Editing a nanobody against a SUF system NifU family protein

A cysteine, set in a loop with a second cysteine on another loop at the same site, is the most distinctive residue on this face of the target. The target is a SUF system NifU family Fe-S cluster assembly protein from a Verrucomicrobiota bacterium, and the binder is a nanobody (VHH) of 113 residues. Every structure and outcome here is a computed prediction, with no assay behind it.

Target sequence: MMDIDELYQSIILDHSKRPRNFGELPPPATKGEGYNPACGDEVTVFVKEAPDHTVEQIRFTGQACAICMASTSLMTTQVKGKTVADALKLKESFVQFLTTEAEPPKGLGNLLALSGVKKFPQRLKCATLGWHAFSEALKNARD

Starting design: QVQLQESGGGLVQPGGSLRLSCAASGTTSIILFRGWYRQAPGKERELVASIFFAGRTSYAESVEGRFTISRDNVKNTLYLQMNSLKPEDTAMYYCRDYIYDSWGQGTQVTVSS

Predicted starting complex, target first:
Amino acid sequence: MMDIDELYQSIILDHSKRPRNFGELPPPATKGEGYNPACGDEVTVFVKEAPDHTVEQIRFTGQACAICMASTSLMTTQVKGKTVADALKLKESFVQFLTTEAEPPKGLGNLLALSGVKKFPQRLKCATLGWHAFSEALKNARD
Amino acid sequence: QVQLQESGGGLVQPGGSLRLSCAASGTTSIILFRGWYRQAPGKERELVASIFFAGRTSYAESVEGRFTISRDNVKNTLYLQMNSLKPEDTAMYYCRDYIYDSWGQGTQVTVSS
């Protein structure tokens, strides 16, 4: 039987090697960018919002470490189909999960595979870069 | 994309110790998914030790209790501390990046009786 550490590692490896929703979206999708000057990680997230304010389409591109790639890939699978409000709430929950000793909130799903980031605070920016780019894309869509 | 460089091998007597290092460089290297393998002459390469993202370690039965894998995420370096070495530990030792399926050049460990 696969234990939890093996499962979490396999999720991270899978999403970093075969990122979901990888690629660009053309207009009217908007984009947001994330850049980590300390290590050179770069991601761009493309979002198309439906008229009911759900995340209709999401894709991303980038050149980044495996943690950043996996986190961004997992993000796209988790926010697709959610309302923008719920997706941003999920972002807040995920960041809180990584930065505090609080019990994991419900609804993180496979994002729990990134729990190891808690032991490496220097990797926090890697794990959150795609989420910040996502927030920027949503902000840019509104103006 | 990761470039791996092993070091720390050498000739040692039975019961001795060695510490192997694997320095990683490249654009997106992380040490969280690296493991150590070894290959003795005429044998297939075998997994010796792994370290998971959350820090749990796993070892081949033949080395458990004698070898310790560790990492320094700041230096981007993986280590293998080898104690109580035996002649059957003689092999070329490789580190591996699981994400890009990259290998180092290897470092020779020879335990002579």
């Amino acid at each position: 039987m696969m234990d939890i550490d093996e499962l979490y590692q396999s999720i991270i490896l899978d999403h970093s090697k075969r990122p979901r929703n990888f690629g660009e979206l053309p207009p009217p999708a908007t984009k947001g960018e994330g850049y980590n000057p300390a290590c050179g990680d770069e991601v761009t997230v493309f979002v198309k919002e439906a008229p009911d304010h759900t995340v209709e389409q999401i894709r991303f591109t980038g050149q980044a470490c495996a943690i950043c790639m996996a986190s961004t890939s997992l993000m796209t699978t988790q926010v697709k189909g959610k309302t923008v409000a719920d997706a941003l709430k999920l972002k807040e929950s995920f960041v809180q999960f990584l930065t505090t000793e609080a019990e994991p909130p419900k609804g993180l799903g496979n994002l729990l595979a990134l729990s190891g980031v808690k032991k490496f605070p220097q990797r926090l920016k890697c794990a959150t870069l795609g989420w910040h780019a996502f927030s920027e894309a949503l902000k840019n869509a509104r103006d | 994309q990761v470039q791996l460089q092993e070091s720390g091998g050498g000739l040692v007597q039975p019961g001795g110790s060695l510490r192997l290092s694997c320095a990683a460089s490249g654009t997106t290297s992380i040490i969280l998914f690296r493991g150590w393998y070894r290959q003795a002459p005429g044998k297939e390469r075998e997994l010796v030790a792994s370290i998971f993202f959350a820090g749990r370690t796993s070892y081949a039965e033949s080395v458990e209790g004698r070898f310790t894998i560790s990492r320094d995420n700041v230096k981007n370096t993986l280590y293998l501390q080898m104690n109580s070495l035996k002649p059957e530990d003689t092999a070329m030792y490789y580190c591996r990046d699981y994400i890009y399926d990259s290998w180092g050049q290897g470092t020779q460990v020879t335990v002579s009786s």

Residues are numbered sequentially along each chain, not by an antibody scheme. All edits are to the binder, and each round is built on the running best, initially the starting design.

Round 1. S29Y/F33N/F52I/A54L changes two positions in CDR1 and two in CDR2. The starting design has no reliable placement on the target, so the old residues have no known partners. The variant's affinity is estimated to be lower than that of the running best. It cannot be placed reliably either, and no single edit can be blamed.

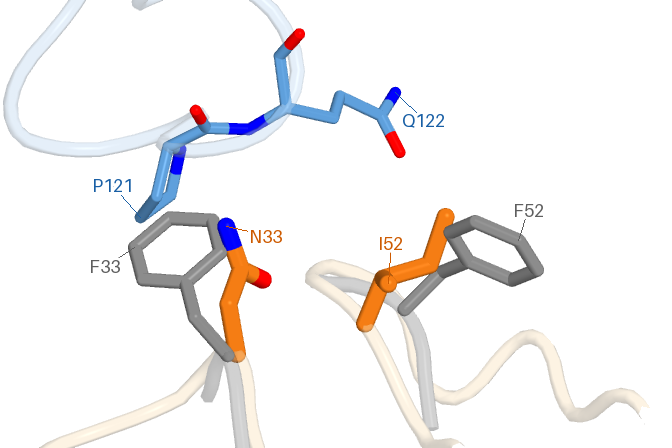
F33N and F52I near target Pro121 and Gln122, with the old binder laid onto the new pose; in close-ups, old side chains are gray, new ones orange and target residues blue. Here and below, any dashes link polar atoms that lie close in one sampled model; only those that persist from model to model count as bonds in the text.

Round 2. S29E replaces a small, neutral CDR1 serine, of unknown contacts, with an acid. Once it is made, the binder is predicted to grip the target more loosely than the running best does. The pose remains uncertain, so contacts offer no explanation.

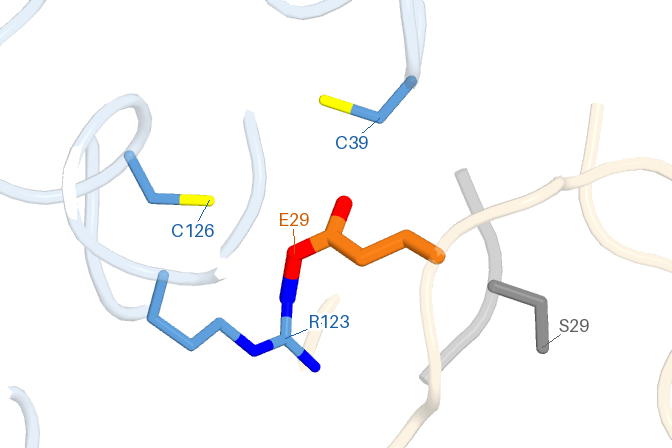
S29E near target Cys39, Arg123 and Cys126, with the old binder overlaid on the new pose.

Round 3. S29T/L32A/A54R/R56I adds a methyl group at 29 and trims Leu32 in CDR1, while moving a positive charge from 56 to 54 in CDR2. Set against the running best, the variant's predicted affinity comes out behind. Neither the old residues nor the new ones have trustworthy contacts.

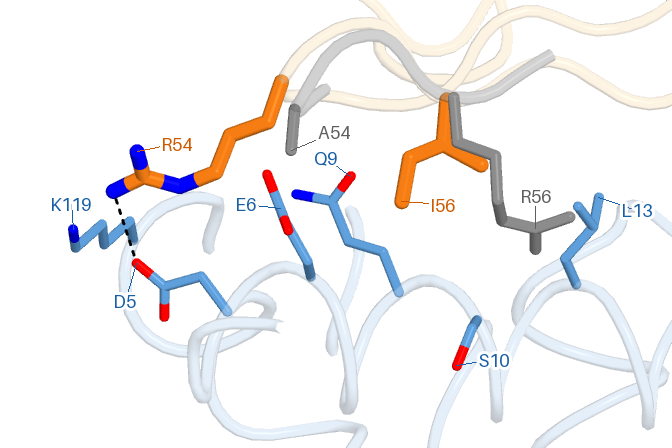
R56I and A54R near target Asp5, Glu6, Gln9 and Lys119, with the old binder overlaid on the new pose.

Round 4. L32R/F52L/A54N/Y98N removes aromatic rings from CDR2 and CDR3 and makes all three loops more polar. The variant's affinity is estimated to fall below that of the running best. Again no dependable pose emerges from which to read a cause.

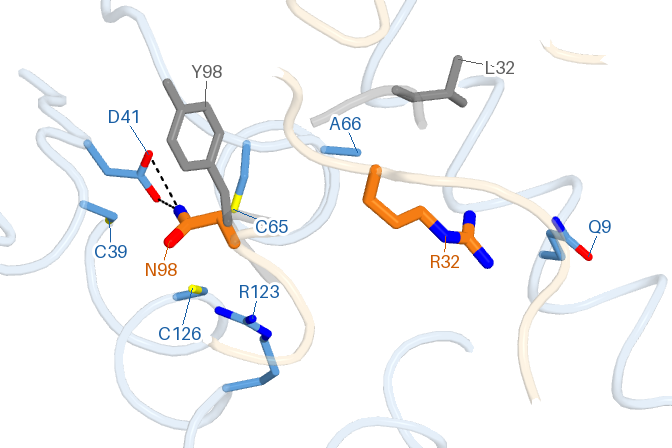
L32R and Y98N near target Gln9, Cys39, Asp41 and Cys65, with the old binder overlaid on the new pose.

Round 5. R56I, now alone, exchanges a long, positive CDR2 side chain for a branched hydrocarbon. With this edit, the binder is expected to hold the target more loosely than the running best. Losing the charge may matter, but the placement is too uncertain to identify a partner for it.

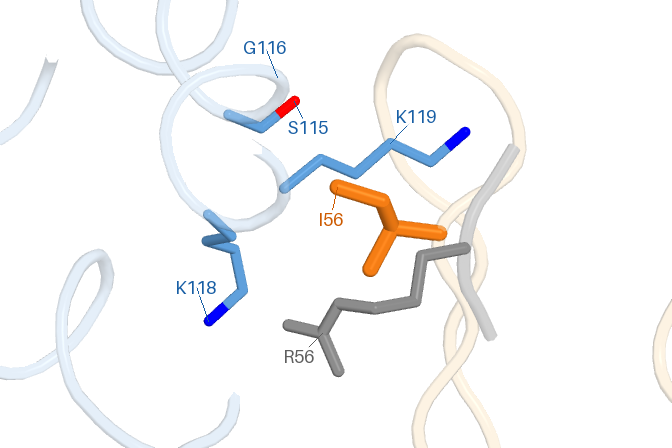
R56I near target Ser115, Gly116, Lys118 and Lys119, with the old binder overlaid on the new pose.

Round 6. F33W enlarges a CDR1 ring whose surroundings in the complex are unknown. In computed affinity, the variant comes out behind the running best. The larger ring does not settle the pose, and the starting design stays in place.

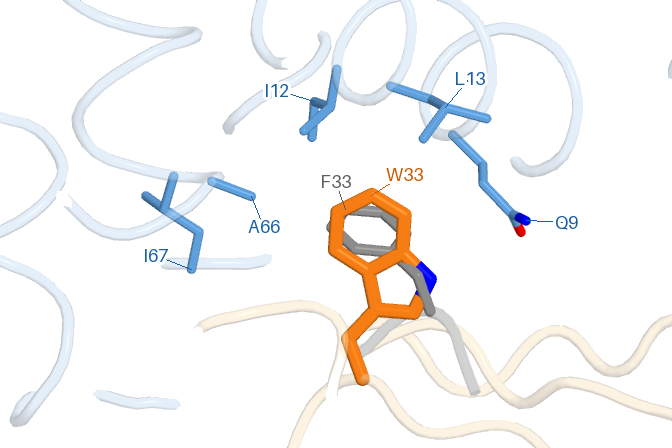
F33W with target Gln9, Ile12, Leu13, Ala66 and Ile67.

Round 7. Y98Q replaces a CDR3 tyrosine, also without established partners, with a slimmer, flexible amide. The variant's affinity is estimated to be higher than that of the running best, and the edit is carried forward. A credible pose now appears along a target helix: Gln98 hydrogen-bonds to target Gln9, rests against Leu13 and makes a backbone hydrogen bond with Lys17. Glutamine probably offers polar reach where a rigid ring fits poorly. The shorter asparagine brought no such gain in round 4, though other edits accompanied it.

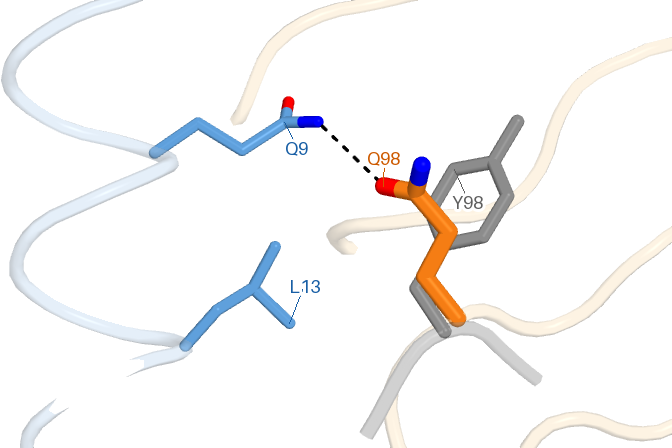
Y98Q with target Gln9 and Leu13.

Round 8. S29F/A54G/R56S/S58K edits CDR1 and CDR2. Beforehand, Ser29 only grazes target Arg123, and Ala54 brushes target Asp5, Gly116 and Lys119. Arg56 forms salt bridges with target Asp3 and Asp5, while Ser58 has no steady partner. Once the edits are made, the binder is predicted to grip more tightly than the running best, and all four are kept.

Phe29 lies against target Cys39, Cys65 and Arg123, and Gly54 makes a backbone hydrogen bond with target Lys119. Ser56 hydrogen-bonds to target Asp3 and Asp5, engaging the latter through the backbone too, and Lys58 forms a salt bridge with target Glu6. Binder Ile30 loses its packing with target Ile67 and Arg123, as does binder Phe53 with target Leu114. Covering the cysteines while still serving the acidic patch plausibly outweighs those losses, but the credit cannot be divided.

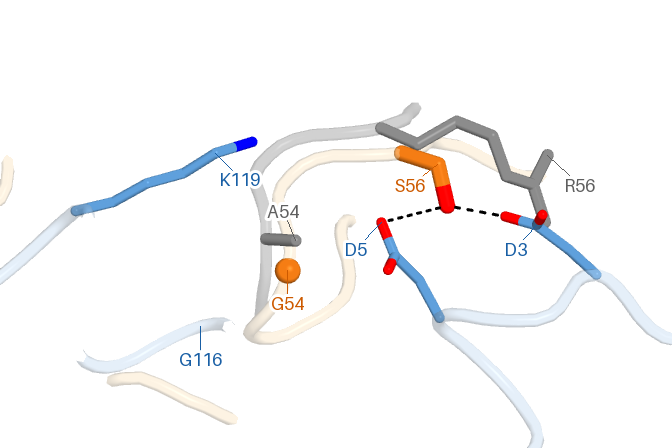
R56S and A54G with target Asp3, Asp5, Gly116 and Lys119.

Round 9. F52G removes the CDR2 ring that lies across target Asp5, Glu6 and Gln9. The variant's predicted affinity comes out far behind that of the running best. The pose is no longer dependable. Even polar helix residues present carbon surface for a ring to cover, and glycine probably both uncovers that surface and loosens the loop.

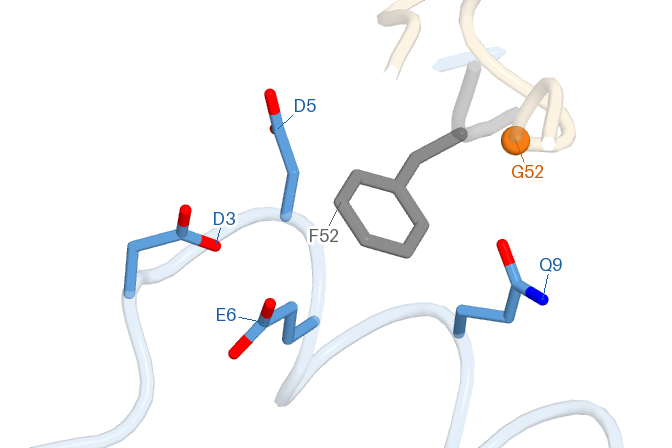
F52G with target Asp3, Asp5, Glu6 and Gln9.

Round 10. F52Y/G54S adds a hydroxyl to that same ring and a side chain to Gly54, which has a backbone hydrogen bond with target Lys119. The variant's affinity is estimated to be lower than that of the running best. Tyr52 keeps the ring's contacts and hydrogen-bonds to target Glu6, Ser54 bonds to target Asp5, and binder Phe53 regains target Leu114. However, the Lys119 bond goes, along with Phe53's backbone bond to target Gln9 and Ser56's bond to target Asp3 and backbone bond to Asp5. The new hydrogen bonds seem to come at the expense of the loop's existing fit.

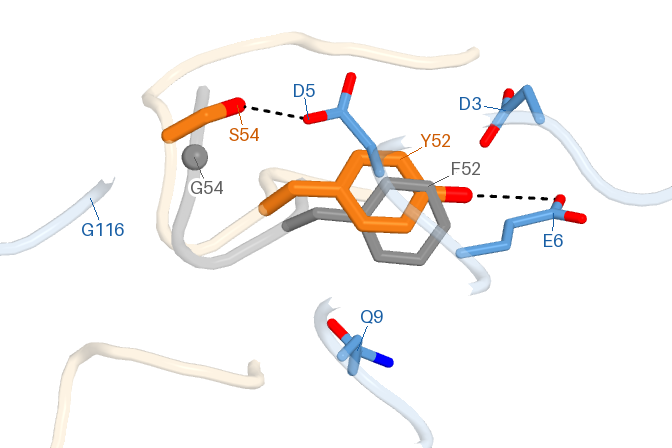
F52Y and G54S with target Asp3, Asp5, Glu6, Gln9 and Gly116.

Round 11. F29G/F52Y/G55R/S56H strips the ring covering the target's cysteines and alters three CDR2 residues that all touch target Asp5, Gly55 by a backbone hydrogen bond. So edited, the binder is expected to grip far more loosely than the running best. No reliable placement survives. An emptied position 29 and a crowded CDR2 are both plausible causes.

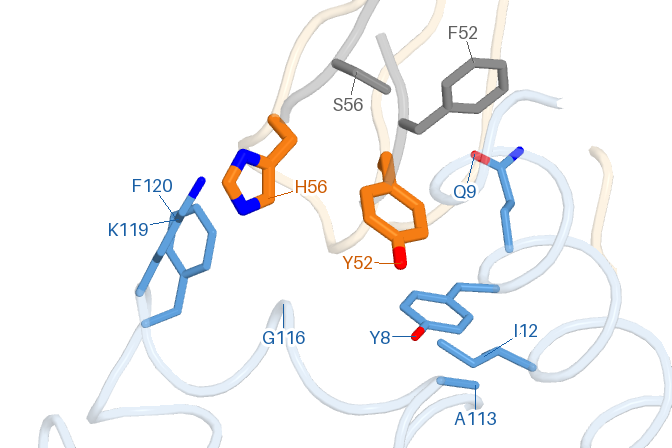
F52Y and S56H with target Tyr8, Gln9, Ile12, Lys119 and Phe120.

Round 12. I30E/L32M/S56H/K58N changes Ile30, which skims target Arg123, and Leu32, which leans on target Phe120. It also replaces Ser56 and Lys58, partners of the target's Asp3, Asp5 and Glu6. Against the running best, the computed affinity comes out far behind. Glu30 still only skims Arg123, forming no salt bridge, and Met32 makes just glancing contact with target Gln9 and Arg123. His56 touches Asp5 without hydrogen bonds, and Asn58 finds no lasting partner. Although binder Phe53 picks up target Leu114, the lost polar links to the acidic patch likely cost more.

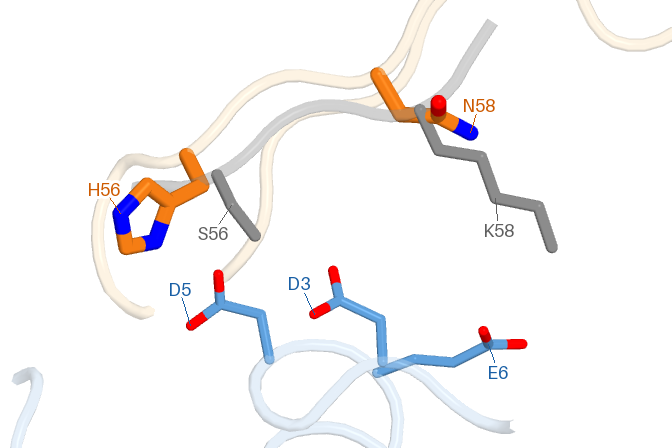
S56H and K58N with target Asp3, Asp5 and Glu6.

Round 13. F29S/S56L returns serine to the spot where Phe29 meets target Cys39, Cys65 and Arg123, and removes the hydroxyl facing target Asp3 and Asp5. The variant's affinity is estimated to be far lower than that of the running best. Ser29 hardly reaches Cys65. Leu56 lies against both aspartates and keeps the backbone bond to Asp5, but its side chain cannot hydrogen-bond. A new salt bridge from binder Lys58 to Asp3 apparently does not make up for the ring and hydroxyl together.

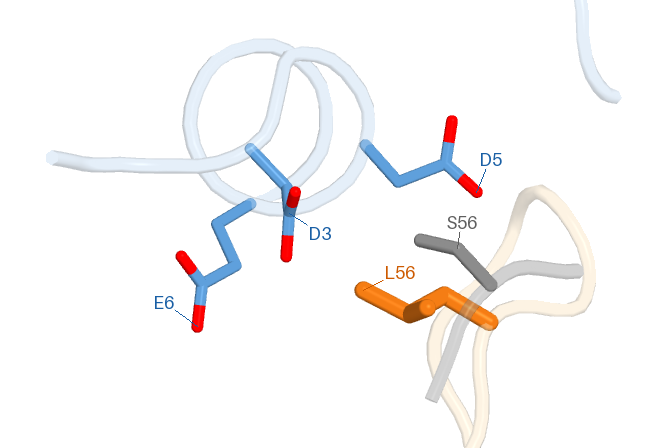
S56L with target Asp3, Asp5 and Glu6.

Round 14. G54K puts a long, positive side chain on the glycine that has a backbone bond with target Lys119. Once this is made, the binder is predicted to hold the target much more loosely than the running best. Lys54 rests on target Asp5 without a salt bridge, and the pose shifts. Binder Leu32 leaves target Phe120, Phe52 leaves Asp5, and Ser56 loses its bond to target Asp3. Position 54 appears to have little room, and repulsion from Lys119 may add to the cost.

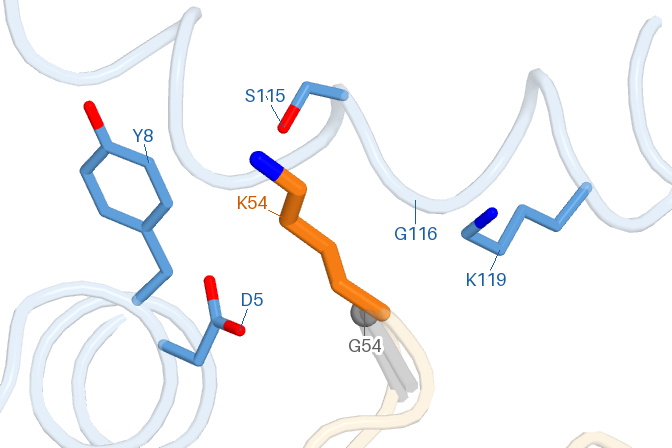
G54K with target Asp5, Tyr8, Ser115, Gly116 and Lys119.

Round 15. F29E/F52N swaps two rings for polar groups, one over the target's cysteines and Arg123, the other over its Asp5, Glu6 and Gln9. The variant's modelled affinity comes out far behind that of the running best. Its placement becomes unreliable, which fits the idea that these positions need broad packing surfaces more than complementary charge or polarity.

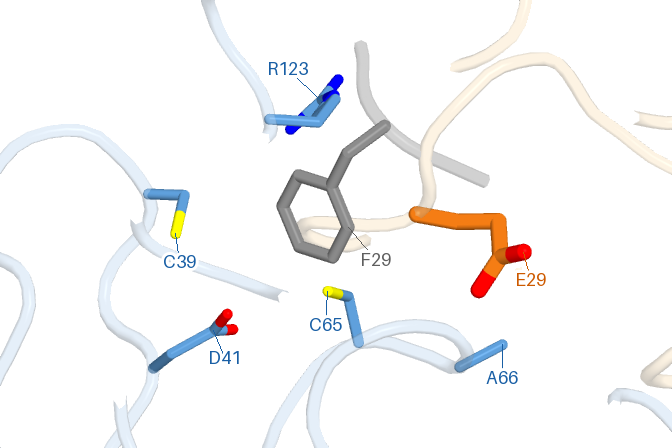
F29E with target Cys39, Asp41, Cys65, Ala66 and Arg123.

Round 16. F29W/I99T enlarges the ring against target Cys39, Cys65 and Arg123, and shrinks CDR3's Ile99, which contacts target Leu13 and Ala66. The variant's affinity is estimated to be far higher than that of the running best, and both edits are kept. Trp29 hydrogen-bonds to target Asp41 and the backbone of Cys39, and spreads over Gln63, Ala64 and Cys65. Thr99 only brushes target Leu13, Lys17 and Ala66. Binder Leu32 moves from target Phe120 to Gln9, Ile12 and Leu13, while binder Phe33 gives up its packing with Gln9 and Ile12. The indole, a wide ring with a hydrogen-bond donor, looks well suited to these loops, though the smaller Thr99 may also help the interface resettle.

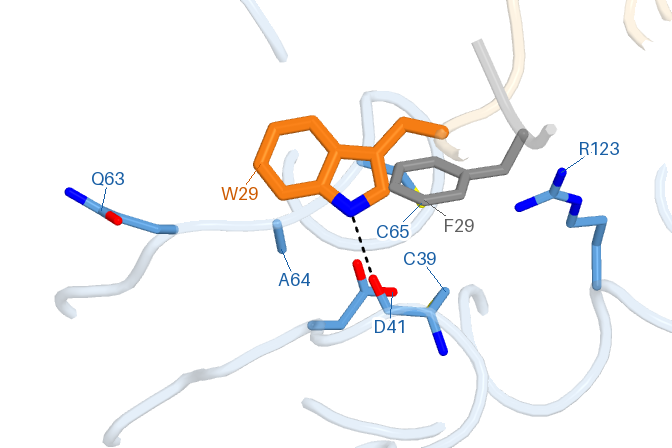
F29W with target Cys39, Asp41, Gln63, Ala64, Cys65 and Arg123.

Round 17. I30L/L32I/F33Y/S56V makes four modest substitutions. Ile30 sits against target Phe120 and Arg123, and Leu32 against target Gln9, Ile12 and Leu13. Phe33 has a backbone bond with Gln9, and Ser56 bonds to target Asp3 and Asp5. With these edits, the binder is predicted to grip far more loosely than the running best. Leu30 keeps the same partners, but Ile32 leaves the helix for target Ile67. Tyr33 and Val56 merely touch Gln9 and Asp5, respectively, without their predecessors' hydrogen bonds. Those losses probably outweigh a new bond from binder Thr28 to the backbone of target Cys39.

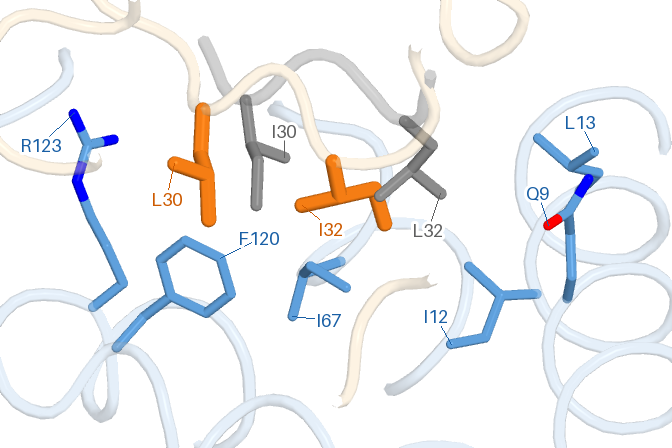
L32I and I30L with target Gln9, Ile12, Leu13, Ile67, Phe120 and Arg123.

The best design overall is that of round 16, carrying S29W/A54G/R56S/S58K/Y98Q/I99T. Its interface is confidently modelled, and it is predicted to bind far better than the start.

Final design: QVQLQESGGGLVQPGGSLRLSCAASGTTWIILFRGWYRQAPGKERELVASIFFGGSTKYAESVEGRFTISRDNVKNTLYLQMNSLKPEDTAMYYCRDQTYDSWGQGTQVTVSS

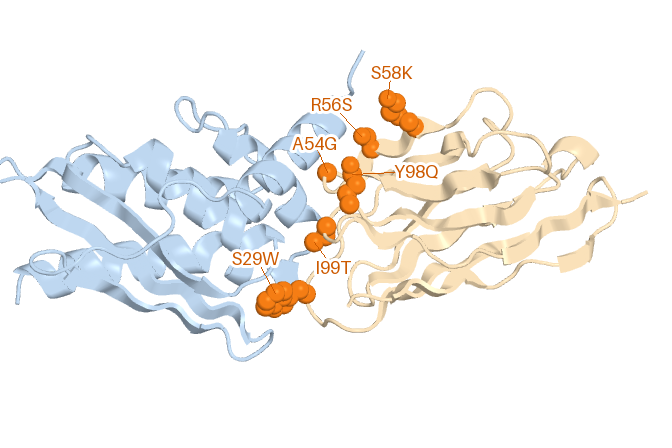
The whole final complex, with the target pale blue, the binder pale orange and side chains that differ from the start as orange spheres.

For this target, the predictions favor a large aromatic at binder position 29, ideally tryptophan, to cover Cys65 and hydrogen-bond with Cys39 and Asp41. Along the target helix from Gln9 to Lys17, they favor glutamine at 98 and leucine at 32, with binder Asp101 pairing with Lys17. At the acidic patch of Asp3, Asp5 and Glu6, they favor phenylalanine at 52, serine at 56 and lysine at 58, with glycine at 54 keeping the loop compact.

The modelled hydrophobic center rests on residues that were not replaced. Binder Phe53, never edited, meets target Ile12, Ile67, Gly116, Val117 and Phe120, while binder Ile30 and framework Arg71 and Asn73 also lie against Phe120. The predictions argue against small or acidic residues at 29, loss of the ring at 52, bulk at 54, and hydrophobic residues or histidine at 56, though most of these were tried alongside other edits.